Mutating an antibody against a DUF721 protein

Our target is a DUF721 domain-containing protein from Cryptobacteroides, possibly a single domain of it. The site of interest spans a helical stretch, a long loop and the start of a strand.

Target sequence: MKMSKIIDRADAVQMDHLVKGFIREMQIAAGLDSQLVREAWDKASGAGAYTLGCSYRNGRLYVSISTSVQRSRLLLQKRSIMNEINRILSYDSLFTGKADGTPPVTDIIMK

Starting antibody Fv: VH: EVQLQQSGTVLARPGTSVKMSCKASGYTFTRYEMHWVKQRPGQGLEWIGSINIGKGKINYKQKFKGKAKLTAVTSASTAYMEVNSLTNEDSAVYYCTRLDPSYAFDYWGQGTLVTVSA VL: DIQMTQTTSSLSASLGDRVTIGCRASQDIYFNLNWYQQKPDGAVRLLIYYADTLDSGVPSRFSGSGSGTHFSLTISNLEQEDIGTYFCHQFFDSPRTFGSGTKLEIK

Folding the sequences together gives this model.
């Protein structure tokens, strides 16, 4: 078990590299980018527990927030949250985004 | 402290090329994009293009594709721009500037003046 | 391309004045707008990003406002060092575009 677990970790690292290449070949990079944006939202907002739905399309991040109190609080922080999301994504080696030097998230729509 | 030091004034003849430099210091060169901006005399600022040094991605405004060439040497922390087939329309000050993770140009070089005359 | 319009090309004001510089985008750019100052010697400095957030080290007498298509930069208590040309700049879409600039002079 322990020896197999150590070997599996080395194989998992190599498999991770192969899987990432395969994903890009299958042209699902937009789906991966959307997941990375969702993860950046959770980190930047601290509102993962209150987020009922999250989608990312055409530079816009759509989030559905479970309570009106949390939505109001998050709206007051919208610009700072957006800045932090874009900063997180700018350092992410897997995020492909726009290749033109513009921010991947240009607005957040909270419902 | 972050600094971008650009190469000096260039006097060039039409039809020739110029290659200007932008030496960066005070930050990790490969972690930021370098952008280039043109300013003709008495006119505003015009974006030329960008190089993401760490990822190796280069983007140009359409009118500068084939006209400008962006490169970088990471060991020297230096970005370069070459402008070819010079005409009077290329007479300008050219700035290098760093793209901050907030997508603003937070540090600018002092500019390189290029004058093209017969 | 997104056109950025600064209708006022030059502005003359007195020390201590409050001045406002306008900028209009040809389409909705949300808050994706920065302001830059170019000194008479050509040096360029970031003042404001995301329409209203001051860059580190920028005096609090500078402020930005607006969203969508209409933006403004306000300088309160004008000082001699504020002489220069002010540019708005959109980063919503490529190519990045700048306003034509507003030159500020002190009487």
């Amino acid at each position: 078990m322990k020896m197999s677990k150590i070997i599996d970790r080395a194989d998992a690292v190599q498999m991770d590299h192969l899987v990432k290449g395969f994903i890009r070949e299958m042209q699902i990079a937009a789906g991966l980018d959307s997941q990375l944006v969702r993860e950046a939202w959770d980190k930047a907002s601290g509102a993962g527990a209150y987020t009922l739905g999250c989608s990312y399309r055409n530079g816009r991040l759509y989030v559905s927030i479970s309570t009106s109190v949390q939505r109001s609080r998050l709206l007051l922080q919208k610009r700072s949250i957006m800045n932090e999301i874009n900063r997180i994504l700018s350092y992410d080696s897997l995020f492909t985004g726009k290749a033109d030097g513009t921010p991947p998230v240009t607005d957040i729509i909270m419902k | 402290e972050v600094q971008l030091q650009q190469s000096g004034t260039v006097l060039a003849r039409p039809g020739t090329s110029v290659k200007m430099s932008c030496k960066a210091s005070g930050y990790t060169f490969t972690r930021y994009e370098m952008h280039w901006v043109k300013q003709r005399p008495g006119q505003g600022l015009e974006w030329i293009g960008s190089i993401n040094i760490g990822k190796g991605k280069i983007n140009y405004k359409q009118k500068f594709k084939g006209k400008a060439k962006l490169t970088a040497v990471t060991s020297a922390s230096t970005a370069y721009m070459e402008v070819n087939s010079l005409t009077n329309e290329d007479s300008a000050v050219y700035y290098c500037t760093r793209l901050d993770p907030s997508y603003a140009f937070d540090y600018w070089g002092q500019g390189t003046l290029v004058t093209v005359s017969a | 391309d997104i056109q950025m319009t600064q209708t006022t090309s030059s502005l003359s004001a007195s020390l201590g004045d409050r001045v406002t510089i306008g900028c209009r985008a040809s389409q909705d750019i949300y808050f994706n707008l920065n302001w830059y100052q170019q000194k008479p010697d050509g040096a360029v400095r970031l003042l404001i990003y995301y329409a209203d957030t001051l860059d580190s080290g920028v005096p609090s007498r500078f402020s930005g406002s607006g969203s969508g298509t209409h933006f403004s930069l306000t300088i309160s208590n004008l000082e001699q060092e504020d002489i220069g040309t002010y540019f708005c700049h959109q980063f919503f879409d490529s190519p990045r575009t700048f306003g034509s600039g507003t030159k500020l002079e002190i009487k």

Numbering runs sequentially along each chain. The target's helical stretch runs from Arg79 to Tyr91, and the loop continues to Thr106. All the structures and outcomes here are computed, with no binding measurement behind them. We compare each variant with the template, meaning the best design so far.

1. We begin with heavy-chain Tyr103 to His, light-chain Phe31 to Ser and light-chain Phe91 to Ala. Tyr103 lies against target Asn86 and Gly101 through Pro104, Phe31 against target Arg79, and Phe91 against target Pro103. Predicted binding is reduced, and the template stays. The variant cannot be placed reliably on the target. Lost aromatic surface is a plausible cause, but we cannot single out one mutation.

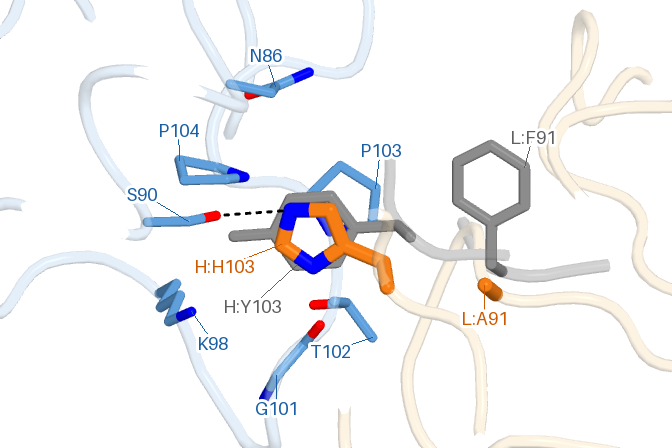
Heavy-chain Tyr103 to His and light-chain Phe91 to Ala near target Asn86 and Gly101 through Pro104, with old side chains gray, new ones orange and target residues blue. The close-ups each come from a single predicted structure, whose polar contacts are dashed; the text follows the consensus of the predictions, so the two can differ.

2. Next is light-chain Phe31 to Tyr, in CDR-L1, where the phenylalanine rests on target Arg79. This variant comes out ahead in the prediction and becomes the template. Tyrosine keeps Arg79, reaches target Met82 and Asn83, and hydrogen-bonds to Asn83, although light-chain Tyr30 leaves target Asp107. A ring with a polar tip seems well suited to this partly polar helix face.

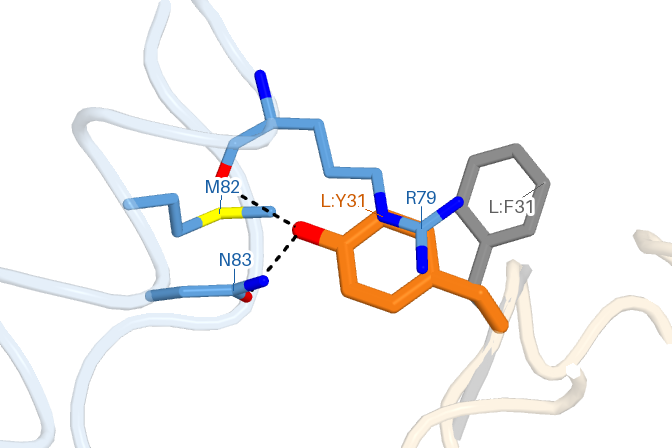
Light-chain Phe31 to Tyr beside target Arg79, Met82 and Asn83, with the old binder laid onto the new pose.

3. Now take light-chain Ser94 to Gly, in CDR-L3. The serine only grazes target Asp100 and Thr102. The variant is far inferior by the score and yields no trustworthy binding pose, so we drop it. Such faint contacts do not explain the loss, though glycine may make the loop too flexible.

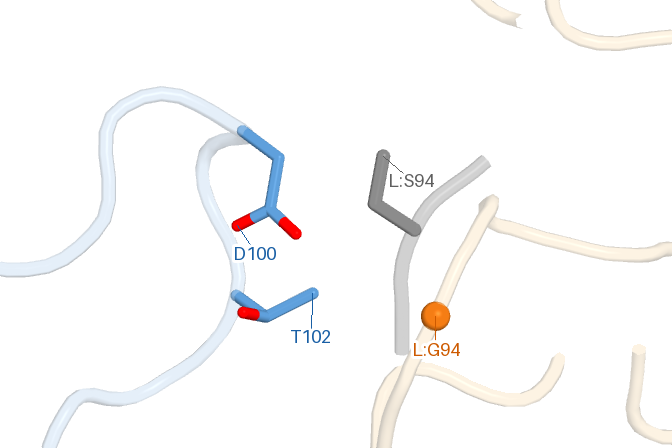
Light-chain Ser94 to Gly near target Asp100 and Thr102.

4. Here we have heavy-chain Tyr103 to Asn, in CDR-H3. The tyrosine hydrogen-bonds to the backbone of target Asn86 and covers that residue and Gly101 through Pro103. Predicted binding is greatly reduced, and the tyrosine stays. With the pose uncertain, we can only infer that this template relies on the ring to span helix and loop.

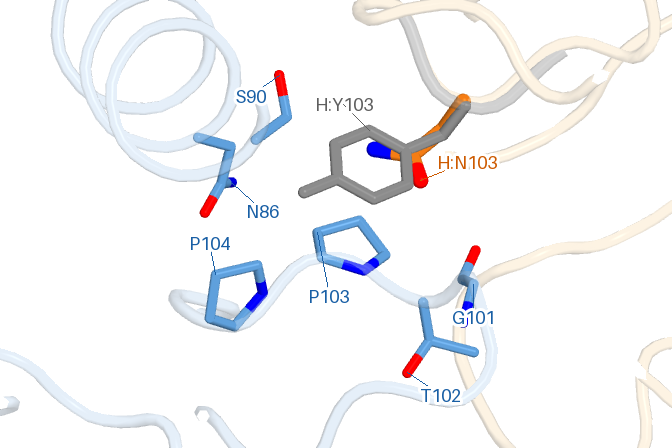
Heavy-chain Tyr103 to Asn near target Asn86 and Gly101 through Pro104, with the variant laid onto the earlier design's pose.

5. In the same CDR comes heavy-chain Leu99 to Asn. The leucine sits against target Gly101. This variant falls far behind in the prediction and is set aside, again without a dependable pose. Swapping a hydrophobic side chain for an amide may remove support that the loop needs in this template.

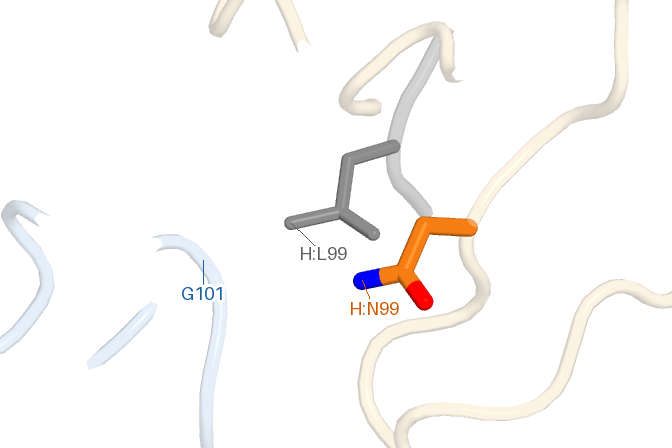
Heavy-chain Leu99 to Asn beside target Gly101.

6. We return to CDR-L1 for light-chain Asn32 to Phe. The asparagine just brushes target Pro103. Predicted binding is greatly improved, and this is our new template. The phenylalanine settles against target Pro103 and Thr106. Proline rings make good partners for aromatic side chains, and the larger residue probably fills space that asparagine leaves empty.

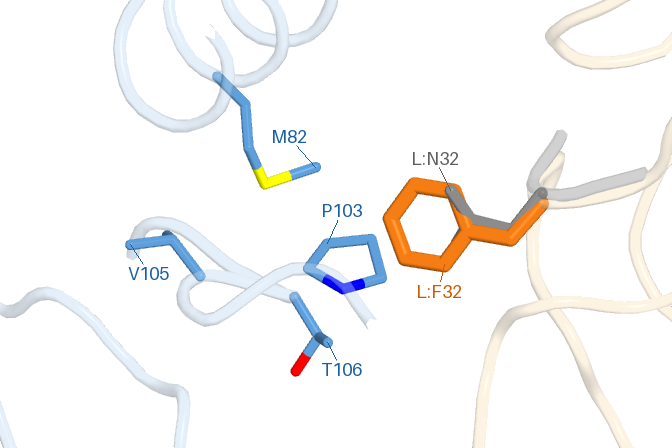
Light-chain Asn32 to Phe among target Met82, Pro103, Val105 and Thr106.

7. Consider light-chain Ser94 to Tyr, with the serine now resting against target Asp100. The variant is inferior by the score, so serine remains. For all its size, tyrosine makes only glancing contact with target Asp100 and Thr102. Together with the glycine result, this suggests that the spot suits a small side chain but does need one.

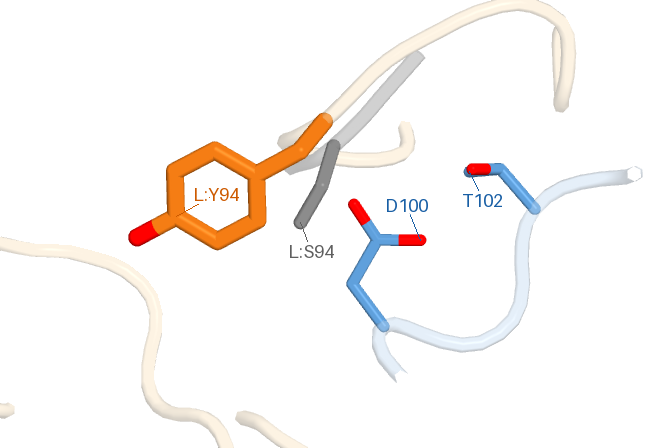
Light-chain Ser94 to Tyr near target Asp100 and Thr102.

8. This variant combines heavy-chain Tyr32 to Ile, heavy-chain Asn59 to Asp and light-chain Tyr31 to His. Tyr32 skims target Tyr91, Asn59 hydrogen-bonds to the backbone of target Ala99 and touches Asp100, and Tyr31 holds target Arg79, Met82 and Asn83. It comes out behind in the prediction and is not kept. Ile32 finds no stable partner, while His31 retains the hydrogen bond to Asn83 with less packing. Asp59 loses its hydrogen bond and puts a negative charge beside target Asp100. That repulsion is a reasonable suspect, but the mutations are not separated.

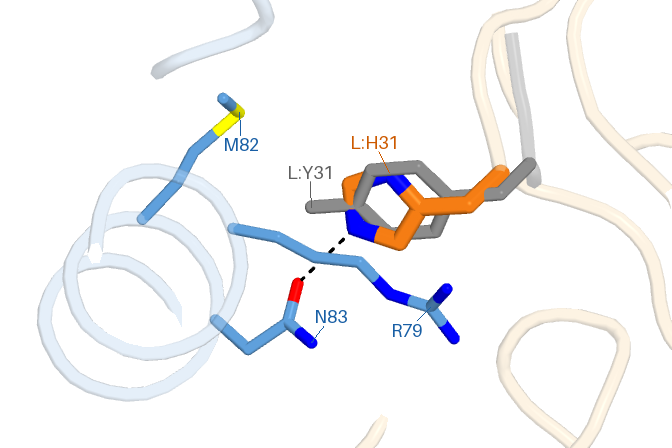
Light-chain Tyr31 to His beside target Arg79, Met82 and Asn83.

9. We move to heavy-chain Lys57 to Tyr, in CDR-H2, where the lysine lies along target Ala99. Predicted binding is essentially unchanged, and we keep the template. Tyrosine makes the same contact, and heavy-chain Lys55 picks up target Ser93. Apparently either a long aliphatic stem or a ring can cover this alanine.

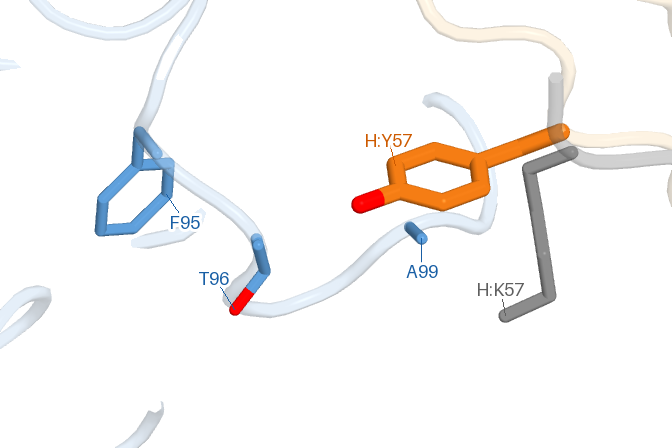
Heavy-chain Lys57 to Tyr near target Phe95, Thr96 and Ala99.

10. Next comes light-chain Arg96 to His, in CDR-L3. The arginine hydrogen-bonds to the backbone of target Gly101. The variant is superior by the score and takes over as template. Histidine bonds to the backbone of both Asp100 and Gly101 and nestles against Gly101. Heavy-chain Glu33 and Lys57 also gain backbone hydrogen bonds, to target Gly101 and Lys98 respectively. The compact ring probably lets the target loop seat more closely.

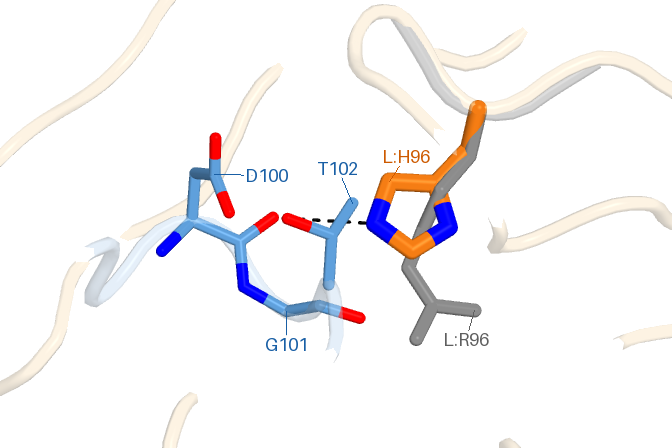
Light-chain Arg96 to His beside target Asp100, Gly101 and Thr102.

11. Now we combine heavy-chain Ser50 to Gly, light-chain Tyr31 to Val and light-chain Tyr50 to Ala. Ser50 lightly touches target Ala99 and Asp100, while both tyrosines lie on target Asn83 and hydrogen-bond with Arg79. Predicted binding drops sharply, and the template stands. Gly50 has no lasting contact, Val31 hardly reaches Arg79, and Ala50 keeps only its backbone bond to Arg79. Several heavy-chain hydrogen bonds also vanish, and light-chain Asp93 ends up near target Asp100. Uncovering the helix probably contributes, though we cannot apportion the loss.

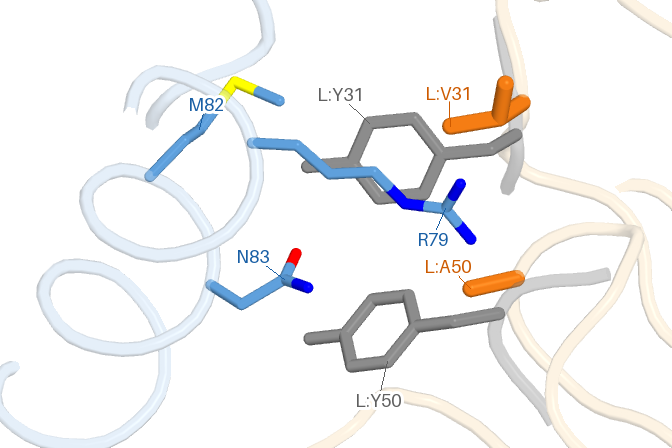
Light-chain Tyr31 to Val and Tyr50 to Ala near target Arg79, Met82 and Asn83.

12. Take light-chain Tyr31 to Gln by itself. The tyrosine covers target Arg79, Met82 and Asn83, hydrogen-bonding to Asn83 and the Arg79 backbone. The variant comes out behind in the prediction, so tyrosine stays. Glutamine keeps only a hydrogen bond to Arg79. Nearby light-chain residues gain hydrogen bonds while the heavy chain loses some. Polarity alone does not seem to replace the ring's packing.

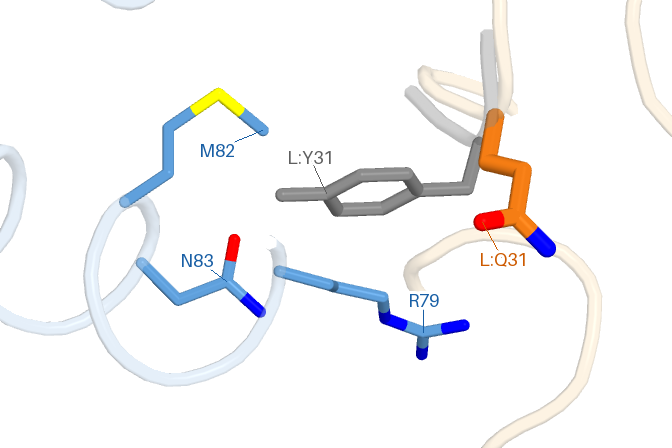
Light-chain Tyr31 to Gln beside target Arg79, Met82 and Asn83.

13. Here the light chain carries Phe32 to His, Asp52 to Pro and Asp93 to Pro. Phe32 rests on target Pro103 and Thr106, Asp52 forms a salt bridge with target Arg79, and Asp93 grazes target Lys98 and Thr102. By the score this variant is far inferior, and it is discarded. His32 loses Pro103, Pro52 touches Arg79 without a charge to pair with it, and Pro93 has no consistent contact. Light-chain Tyr31 also loses Met82 and its bond to Asn83. Any of these losses could matter, as could loop strain from the prolines.

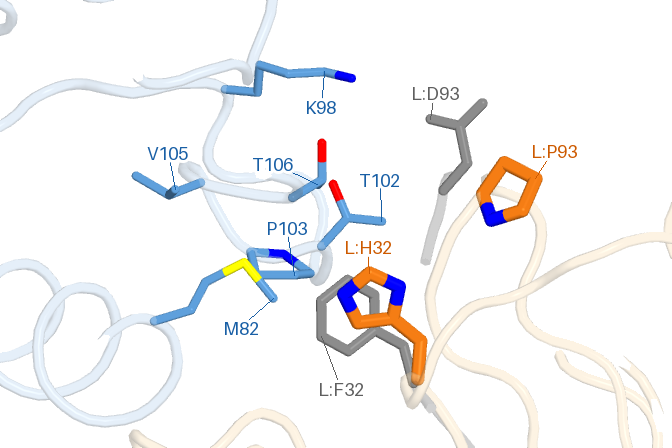
Light-chain Phe32 to His and Asp93 to Pro near target Lys98, Thr102, Pro103 and Thr106.

14. Light-chain Tyr31 to Phe removes just the hydroxyl from the residue spanning target Arg79, Met82 and Asn83. Predicted binding is reduced, and we retain tyrosine. Phenylalanine contacts only Arg79, and heavy-chain Tyr103 loses its hydrogen bond to target Asn86. Set beside the glutamine variant, this suggests that both ring and hydroxyl count.

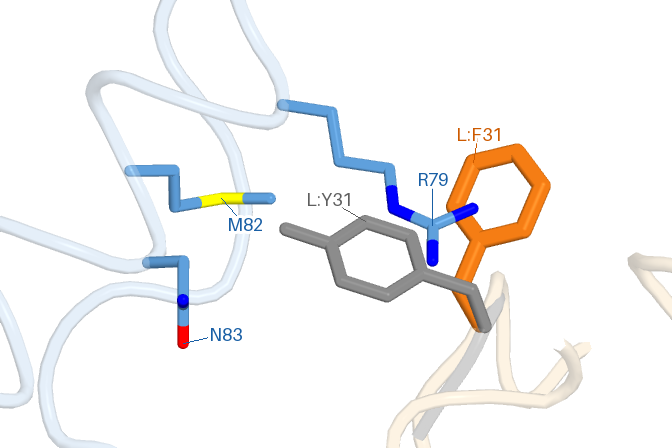
Light-chain Tyr31 to Phe beside target Arg79, Met82 and Asn83.

15. Now the heavy chain carries Gly54 to Leu, Leu99 to Asn and Tyr103 to Thr. Gly54 has no regular contact, Leu99 touches target Gly101, and Tyr103 spans target Asn86 and Gly101 through Pro103. The variant comes out ahead in the prediction and becomes the template. Leu54 lies against target Tyr91 and Ser93, while Asn99 only brushes Gly101 and Thr103 makes no stable contact. Heavy-chain Glu33, Asn52 and Lys55 gain contacts with target Asp100, Ala99 and Ser90 respectively, though heavy-chain Lys57 and light-chain His96 each lose a hydrogen bond. Recall that Asn99 alone, like Asn103 alone, fares much worse in an earlier template. The grip may have shifted toward CDR-H2, making those positions less important, but no variant isolates Leu54.

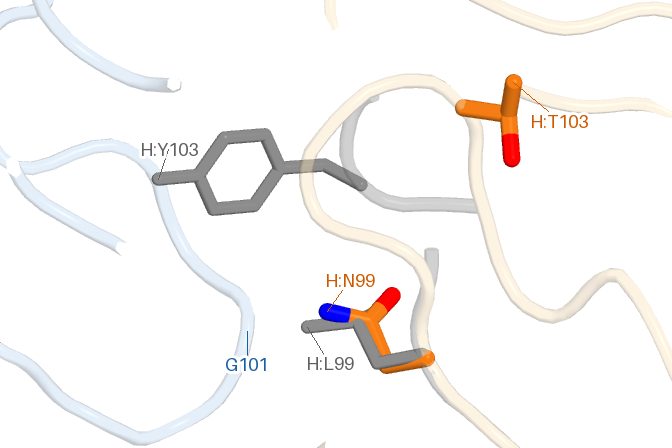
Heavy-chain Tyr103 to Thr and Leu99 to Asn near target Gly101, with the old binder laid onto the new pose.

That last variant is the best overall, far ahead of the start in predicted binding and with a confidently modelled interface. It carries heavy-chain Leu54, Asn99 and Thr103, and light-chain Tyr31, Phe32 and His96.

Final sequence: VH: EVQLQQSGTVLARPGTSVKMSCKASGYTFTRYEMHWVKQRPGQGLEWIGSINILKGKINYKQKFKGKAKLTAVTSASTAYMEVNSLTNEDSAVYYCTRNDPSTAFDYWGQGTLVTVSA VL: DIQMTQTTSSLSASLGDRVTIGCRASQDIYYFLNWYQQKPDGAVRLLIYYADTLDSGVPSRFSGSGSGTHFSLTISNLEQEDIGTYFCHQFFDSPHTFGSGTKLEIK

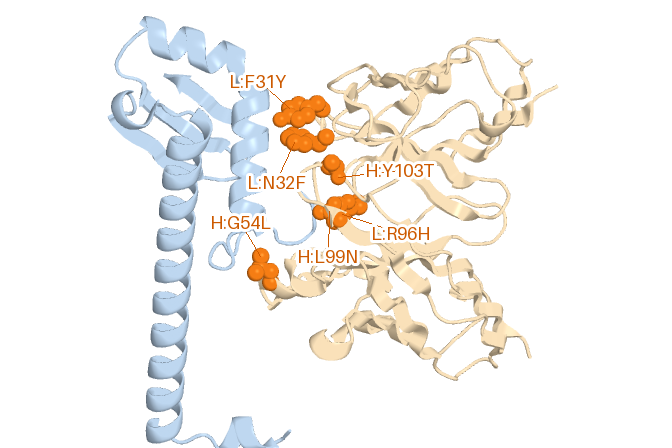
The whole final complex, with the target pale blue, the binder pale orange and side chains that differ from the start as orange spheres.

So what does this target want? On its helix, the predictions favor a ring with a hydrogen-bonding tip at light-chain position 31, tyrosine being the best tried. Light-chain Tyr50 and Asp52 accompany it, covering target Asn83 and pairing with Arg79. Over target Pro103 and Thr106, they favor a hydrophobic aromatic, light-chain Phe32, alongside Phe91 and Phe92.

Along target Ala99 to Gly101, the predictions favor side chains that hydrogen-bond to the backbone: light-chain His96 and heavy-chain Glu33 and Asn59. Leucine at heavy-chain position 54 appears to suit target Tyr91, though only as part of a combination.

They argue against glycine or tyrosine at light-chain position 94 and, less directly, against negative charge beside target Asp100 or stripping rings from the helix face. Heavy-chain Leu99 and Tyr103 depend on context: replacing either alone with asparagine sharply reduces predicted binding, yet the best design does without both.